Editing a minibinder against 3-demethylubiquinone-9 3-methyltransferase

The target is 3-demethylubiquinone-9 3-methyltransferase from Pseudomonadota.

Target sequence: MKFVNYLFFNGNCREAFAFYAKVFDGEIVGMLTHRETPASKDVSEEWQDKIINAQLVIGDEMIMASDAPPQYRTEMSGFSVSVDTDDLAKAEAIFAALADGGTVNMPFSPTFWAKGFGMVKDKFGTPWMISSGNAE

Starting binder: SRRRRARPRARIRALLYRSSFLLSLYELVAARAAASGGGSAEVERDMRQAMELLRENAERIPDAAEELRRAEEEQ

Every structure and every change in binding described here is a prediction, and none has been measured.

Step 1. We edit the starting binder, our first parent: tyrosine 17 to lysine, phenylalanine 21 to methionine, alanine 50 to glutamate and leucine 53 to phenylalanine. Tyr17 lies against the target's Val4, Met62 and Met64, and Phe21 against its Leu32, Ile52 and Asn53, while Ala50 and Leu53 touch its Pro38 and Thr37, respectively. Predicted affinity decreases sharply, so we keep the parent. No reliable pose emerges, perhaps because both aromatic rings leave largely nonpolar patches at once.

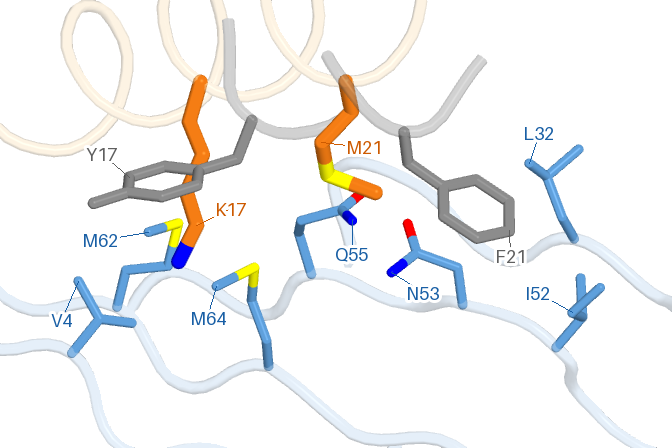
Phenylalanine 21 to methionine and tyrosine 17 to lysine, laid onto the parent's pose near the target's Leu32, Ile52, Met62 and Met64, with old side chains gray, new ones orange and target residues blue. Only one of the repeated predictions is pictured each time, with dashes for its possible hydrogen bonds; the text follows the consensus of the predictions, so the two can differ.

Step 2. Next come arginine 13 to lysine, tyrosine 17 to tryptophan, glutamate 42 to proline and aspartate 46 to asparagine. Arg13 sits by the target's like-charged Lys2, and Tyr17 on its methionines. Glu42 and Asp46 both form salt bridges to its Lys41. The set is predicted to be very harmful and is dropped. The binder's placement is uncertain, but removing both acids and putting proline in a helix are plausible causes.

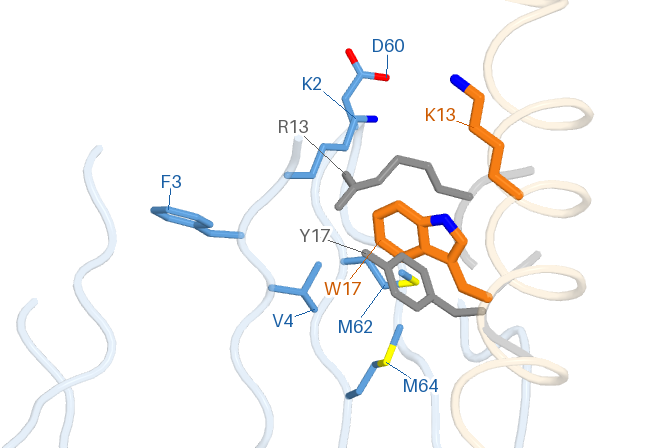
Tyrosine 17 to tryptophan and arginine 13 to lysine, with the target's Lys2, Val4, Met62 and Met64.

Step 3. We change alanine 10 to methionine and alanine 14 to asparagine, in the first helix. Ala10 rests on the target's Val57 and Asp60, and Ala14 on its Val29, Gln55 and Met62. Predicted affinity decreases steeply, and the parent stays. With no dependable complex to inspect, we can only suspect that larger side chains hold the helix away from the target's strands.

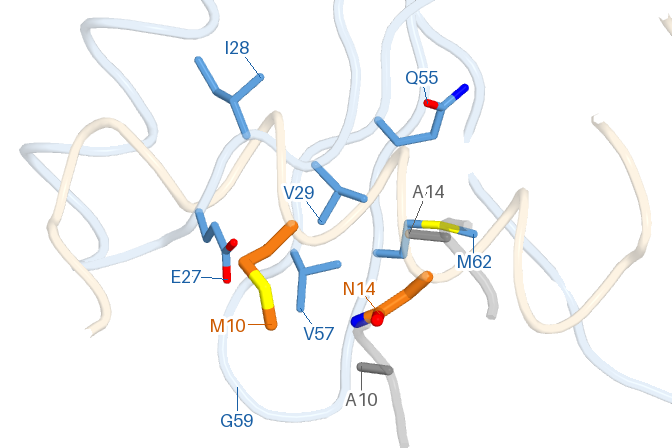
Alanine 14 to asparagine and alanine 10 to methionine, laid onto the parent's pose by the target's Val29, Gln55, Val57 and Met62.

Step 4. Now take arginine 7 to histidine and alanine 31 to arginine. Arg7 forms a salt bridge with the target's Asp60, while Ala31 has no lasting contact. The pair is predicted to be harmless, with no real gain, and is not kept. His7 lies against the target's Gly59 and Asp60, making a backbone hydrogen bond to Gly59, and Arg31 stays clear. The binder's Arg5 also gains contacts with the target's Asp25 and Gly59, which may help offset the lost bridge.

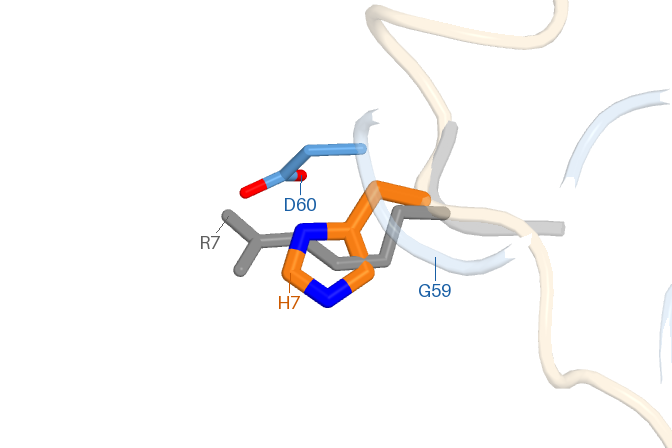
Arginine 7 to histidine, beside the target's Gly59 and Asp60.

Step 5. Arginine 7 to histidine returns, with tyrosine 17 to glutamate. The old residues supply the bridge to the target's Asp60 and the cover over its Val4, Met62 and Met64. Here predicted affinity decreases greatly, and we discard the variant, which has no trustworthy pose. Since His7 was tolerated a step ago, suspicion falls on losing the ring in this setting.

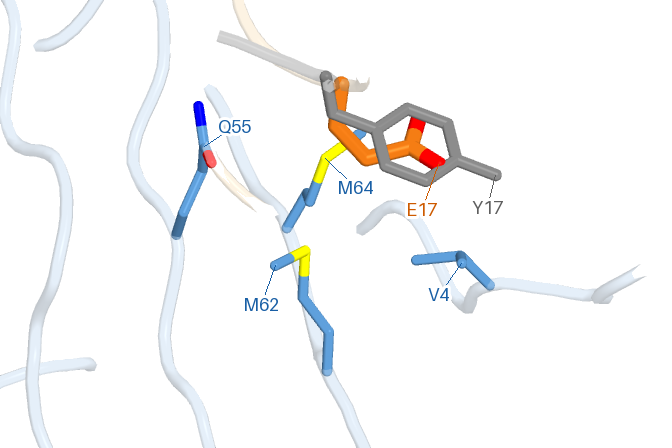
Tyrosine 17 to glutamate, near the target's Val4, Gln55, Met62 and Met64.

Step 6. We repeat arginine 7 to histidine and tyrosine 17 to glutamate, adding proline 8 to valine and alanine 50 to valine. Pro8 has no regular partner, and Ala50 touches the target's Pro38. Predicted affinity increases, and this becomes the parent. His7 now hydrogen-bonds to the target's Glu27 and the backbone of Gly59, and leans on Val57. Glu17 still meets the target's methionines, Val50 meets its Pro38, and Val8 touches nothing steadily. The binder's Arg32 gains a hydrogen bond to the Pro38 backbone, while its Leu53 leaves the target's Thr37. Only the two valines distinguish this from step 5, so one or both make the difference. Removing proline may steady the first helix, and Val50 may fit Pro38 more fully.

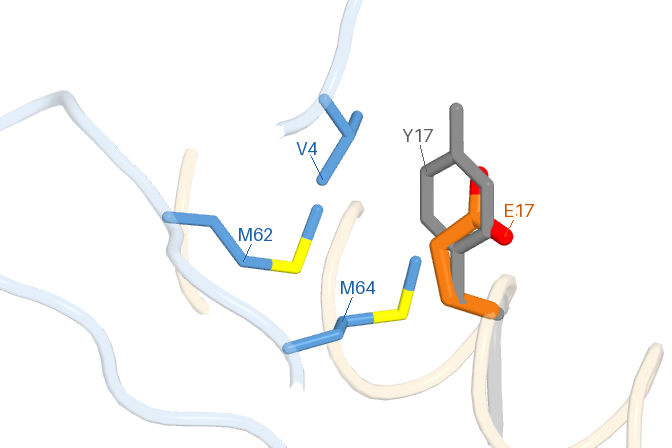
Tyrosine 17 to glutamate, shown with the target's Val4, Met62 and Met64.

Step 7. The edits are alanine 6 to proline, alanine 14 to leucine, leucine 22 to threonine and glutamate 42 to arginine. Ala6 grazes the target's Gly59 and Asp60, Ala14 sits on its Val29, Gln55 and Met62, Leu22 touches its Leu32, and Glu42 pairs with its Lys41. Together they are predicted to be very harmful, and the parent stands. No convincing pose remains. Crowding at position 14 and a positive charge facing the lysine are both candidates.

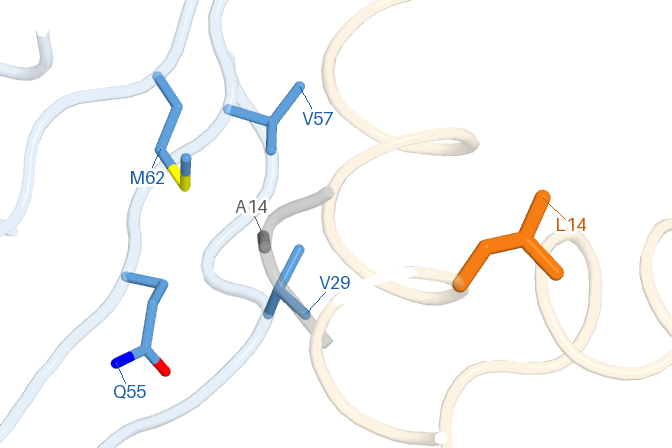
Alanine 14 to leucine, laid onto the parent's pose among the target's Val29, Gln55, Val57 and Met62.

Step 8. We try leucine 16 to glutamate and proline 62 to arginine, where neither old residue keeps contact with the target. The pair is predicted to be helpful, and we carry both forward. The new residues make no stable contact either, so the interface does not explain the gain. Replacing a possibly exposed leucine and a helix proline may favor the binder's own fold.

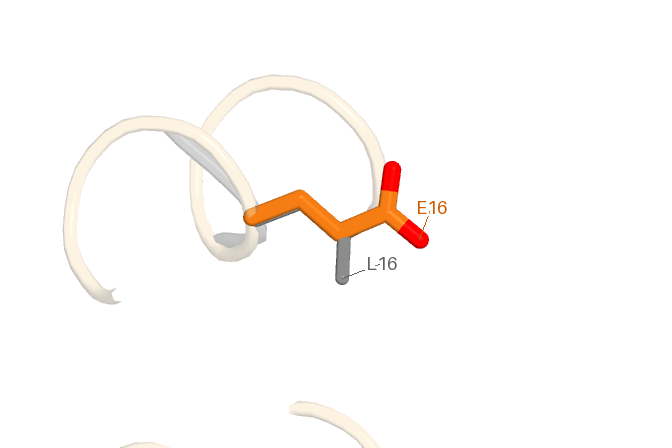
Leucine 16 to glutamate, with no target residue close enough to draw.

Step 9. Consider alanine 6 to proline, glutamate 17 to glutamine, leucine 25 to arginine and leucine 28 to arginine. Ala6 brushes the target's Gly59 and Asp60, Glu17 lies on its methionines, and Leu25 and Leu28 meet its Thr37 and Ala39, respectively. There is a large decrease in predicted affinity, so nothing is kept. The pose is unresolved, though two long cations seem poor substitutes for leucines against small, uncharged residues.

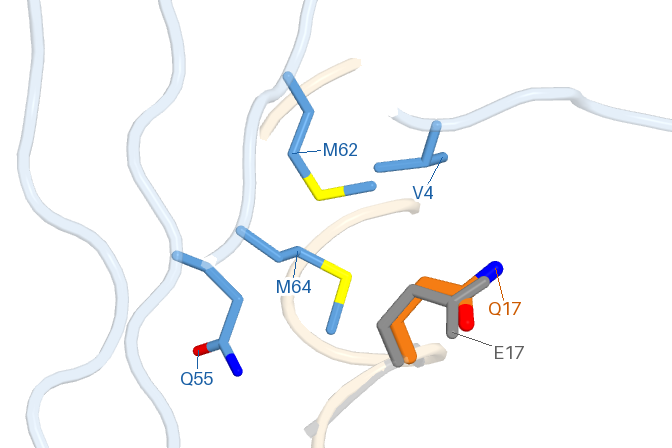
Glutamate 17 to glutamine, near the target's Val4, Gln55, Met62 and Met64.

Step 10. This time it is phenylalanine 21 to serine, arginine 32 to tyrosine, glutamate 42 to glycine and aspartate 46 to glutamine. Phe21 covers the target's Leu32 and Ile52, Arg32 bridges to its Asp42, and the two acids pair with its Lys41. The combination is predicted to be severely harmful and is set aside. It gives no reliable complex, probably because nonpolar packing and charge pairing go together.

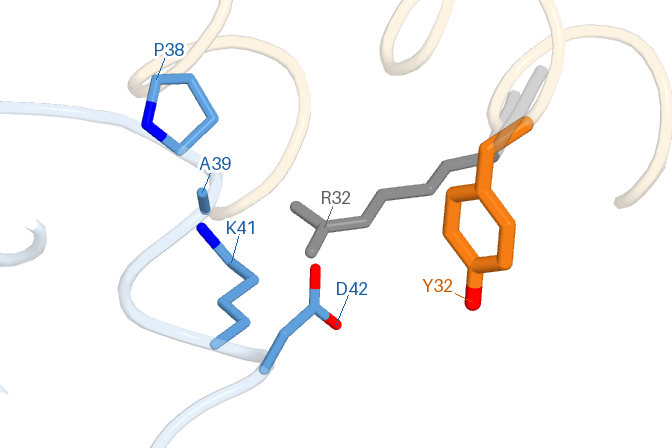
Arginine 32 to tyrosine, laid onto the parent's pose by the target's Pro38, Ala39, Lys41 and Asp42.

Step 11. We make arginine 5 to isoleucine, serine 19 to arginine, arginine 32 to lysine and serine 36 to alanine. Only Arg32 engages the target, at Asp42, Lys41 and the Pro38 backbone. Predicted affinity is essentially unchanged, and the parent remains. Lys32 keeps just the salt bridge to Asp42, suggesting that the charge is what counts, and the other new residues stay off the target. The binder's Arg18 and Leu22 pick up contacts with the target's Gln55 and Leu32, respectively.

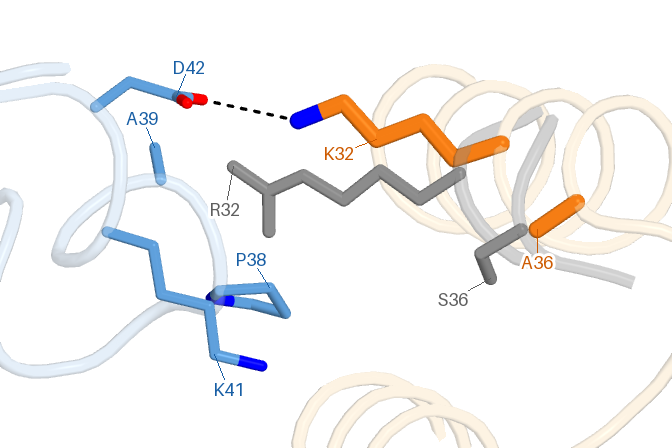
Arginine 32 to lysine and serine 36 to alanine, with the target's Pro38, Lys41 and Asp42.

Step 12. Here we have glutamate 17 to aspartate and valine 50 to arginine. Glu17 rests on the target's Met62 and Met64, and Val50 on its Pro38. Predicted affinity decreases drastically, and both edits are dropped. Lacking a credible pose, we can only infer that aspartate reaches the methionines poorly, or that arginine is too long and polar for the proline contact.

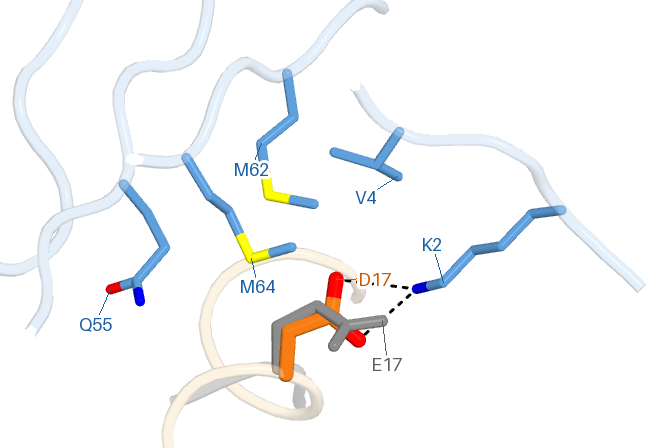
Glutamate 17 to aspartate, near the target's Lys2, Val4, Met62 and Met64.

Step 13. The next edits are alanine 6 to arginine, leucine 25 to phenylalanine, glutamate 42 to tyrosine and arginine 60 to phenylalanine. Ala6 skims the target's Gly59 and Asp60, Leu25 touches its Thr37, Glu42 pairs with its Lys41, and Arg60 hydrogen-bonds to its Val29 backbone. They are predicted to be strongly harmful, so we stay with the parent. Arg6 gains a salt bridge to the target's Asp60, and Phe25 spreads over its Thr37, Pro38 and Ala39. But Tyr42 hardly reaches Lys41, Phe60 loses contact, and the binder's Ala10 and Gln49 slip off the target's Val57 and Pro38. The new contacts apparently cannot repay those losses.

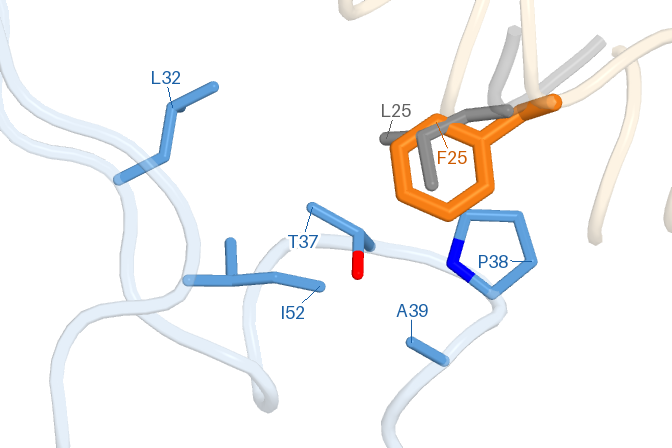
Leucine 25 to phenylalanine, with the target's Thr37, Pro38 and Ala39.

Step 14. We pair leucine 23 to glutamine with arginine 32 to lysine. Leu23 has no steady partner, while Arg32 meets the target's Pro38, Lys41 and Asp42. This is predicted to be harmless but no improvement, and is not adopted. Gln23 stays off the interface, and Lys32 again holds the bridge to Asp42, so either cation seems to serve.

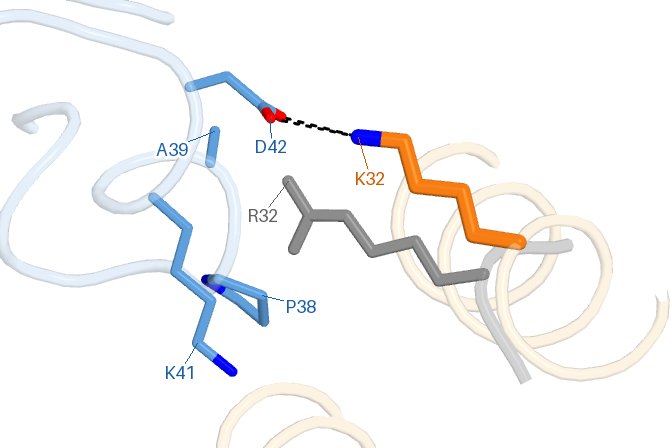
Arginine 32 to lysine, beside the target's Pro38, Ala39, Lys41 and Asp42.

Step 15. Now come alanine 6 to histidine, phenylalanine 21 to leucine, glutamine 49 to tyrosine and leucine 53 to phenylalanine. Ala6 is at the edge of the target's Gly59 and Asp60, and Phe21 and Leu53 share its Leu32. Gln49 lies on its Thr37 and Pro38 and hydrogen-bonds to its Glu36 backbone. Predicted affinity decreases by a wide margin, and the parent holds. The binder has no clear placement. Leucine may underfill the phenylalanine's site, or the new rings may crowd the second helix.

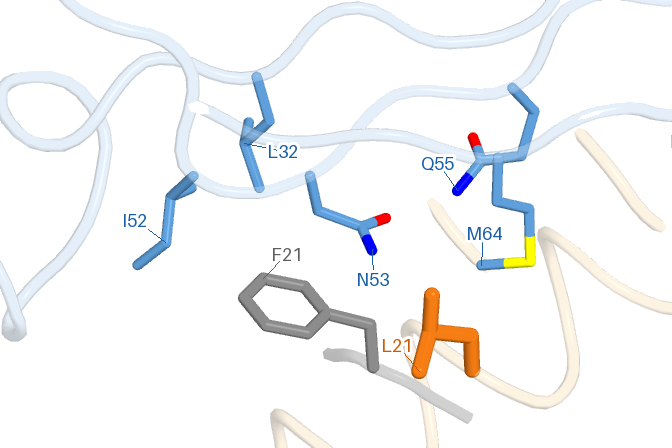
Phenylalanine 21 to leucine, laid onto the parent's pose near the target's Leu32, Ile52 and Asn53.

Step 16. We apply glutamate 17 to leucine, phenylalanine 21 to glutamate, arginine 32 to isoleucine and glutamate 42 to proline. In order, the old residues meet the target's methionines, its Leu32 and Ile52, its Asp42 and its Lys41. The result is predicted to be very harmful and is discarded. No firm pose is found, plausibly because an acid now faces a nonpolar patch and the charge pairing is stripped back.

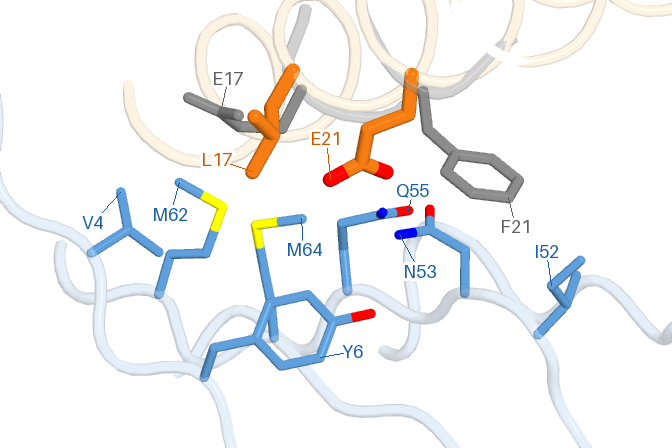
Phenylalanine 21 to glutamate and glutamate 17 to leucine, laid onto the parent's pose by the target's Ile52, Asn53, Met62 and Met64.

Step 17. Take alanine 14 to valine, phenylalanine 21 to tyrosine, glutamate 42 to tryptophan and aspartate 46 to isoleucine. Ala14 and Phe21 sit on the target's strands, at Val29 and Leu32 among others, and the acids bridge to its Lys41. Again predicted affinity decreases sharply, leaving the parent in place. The pose is unreliable, and either added bulk against the strands or leaving the lysine unpaired could be responsible.

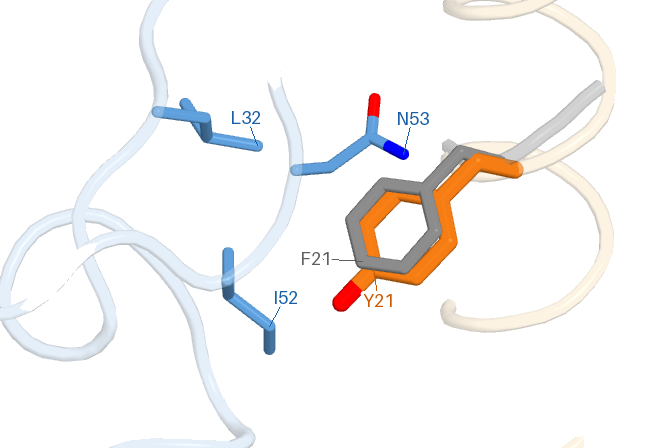
Phenylalanine 21 to tyrosine, laid onto the parent's pose with the target's Leu32, Ile52 and Asn53.

Step 18. We change arginine 4 to glutamate and arginine 48 to glutamine, neither of which holds a contact in the parent. Predicted affinity barely moves, and the edits are not kept. The new residues also stay off the target, which likely explains the tolerance. Elsewhere, the binder's Arg32 moves away from the target's Lys41, and its Gln49 from Pro38.

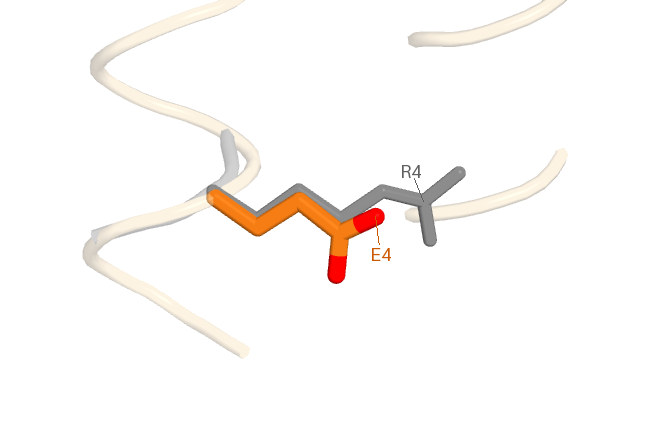
Arginine 4 to glutamate, with no target residue near enough to show.

The best design is the one from step 8, with predicted affinity far above the start and a confidently modelled interface. It carries His7, Val8, Glu16, Glu17, Val50 and Arg62.

Final binder: SRRRRAHVRARIRALEERSSFLLSLYELVAARAAASGGGSAEVERDMRQVMELLRENAERIRDAAEELRRAEEEQ

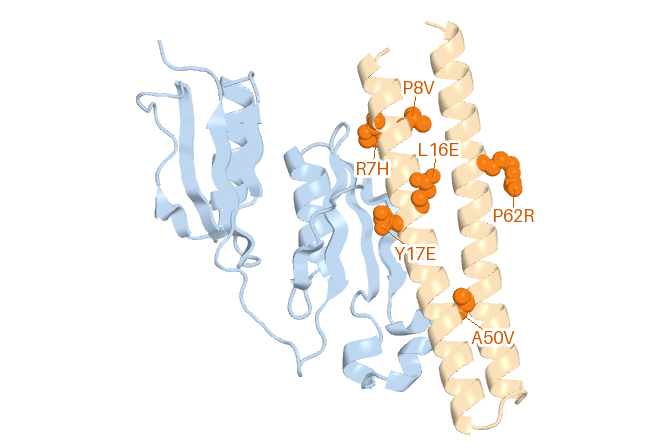
The final complex, with the target pale blue, the binder pale orange and side chains that differ from the start as orange spheres.

So what does this target want? Since edits always came in groups, single positions are inferences. Against the target's strands, the predictions favor small residues at binder positions 10 and 14, and phenylalanine at 21 on Leu32 and Ile52. Binder His7 and Arg11 pair with the target's Glu27, and Arg60 with its Val29 backbone. Glutamate at 17 can lie on the target's methionines, though it succeeds only alongside Val8 and Val50.

Around the target's Thr37, Pro38 and Ala39, the predictions favor aliphatic side chains at binder positions 25, 28, 29 and 50, with Gln49 bonding to the nearby backbone. They favor arginine or lysine at 32 for the target's Asp42, and acids at 42 and 46 for its Lys41. They argue against enlarging Ala14, replacing Phe21, removing those acids, or putting proline in either helix.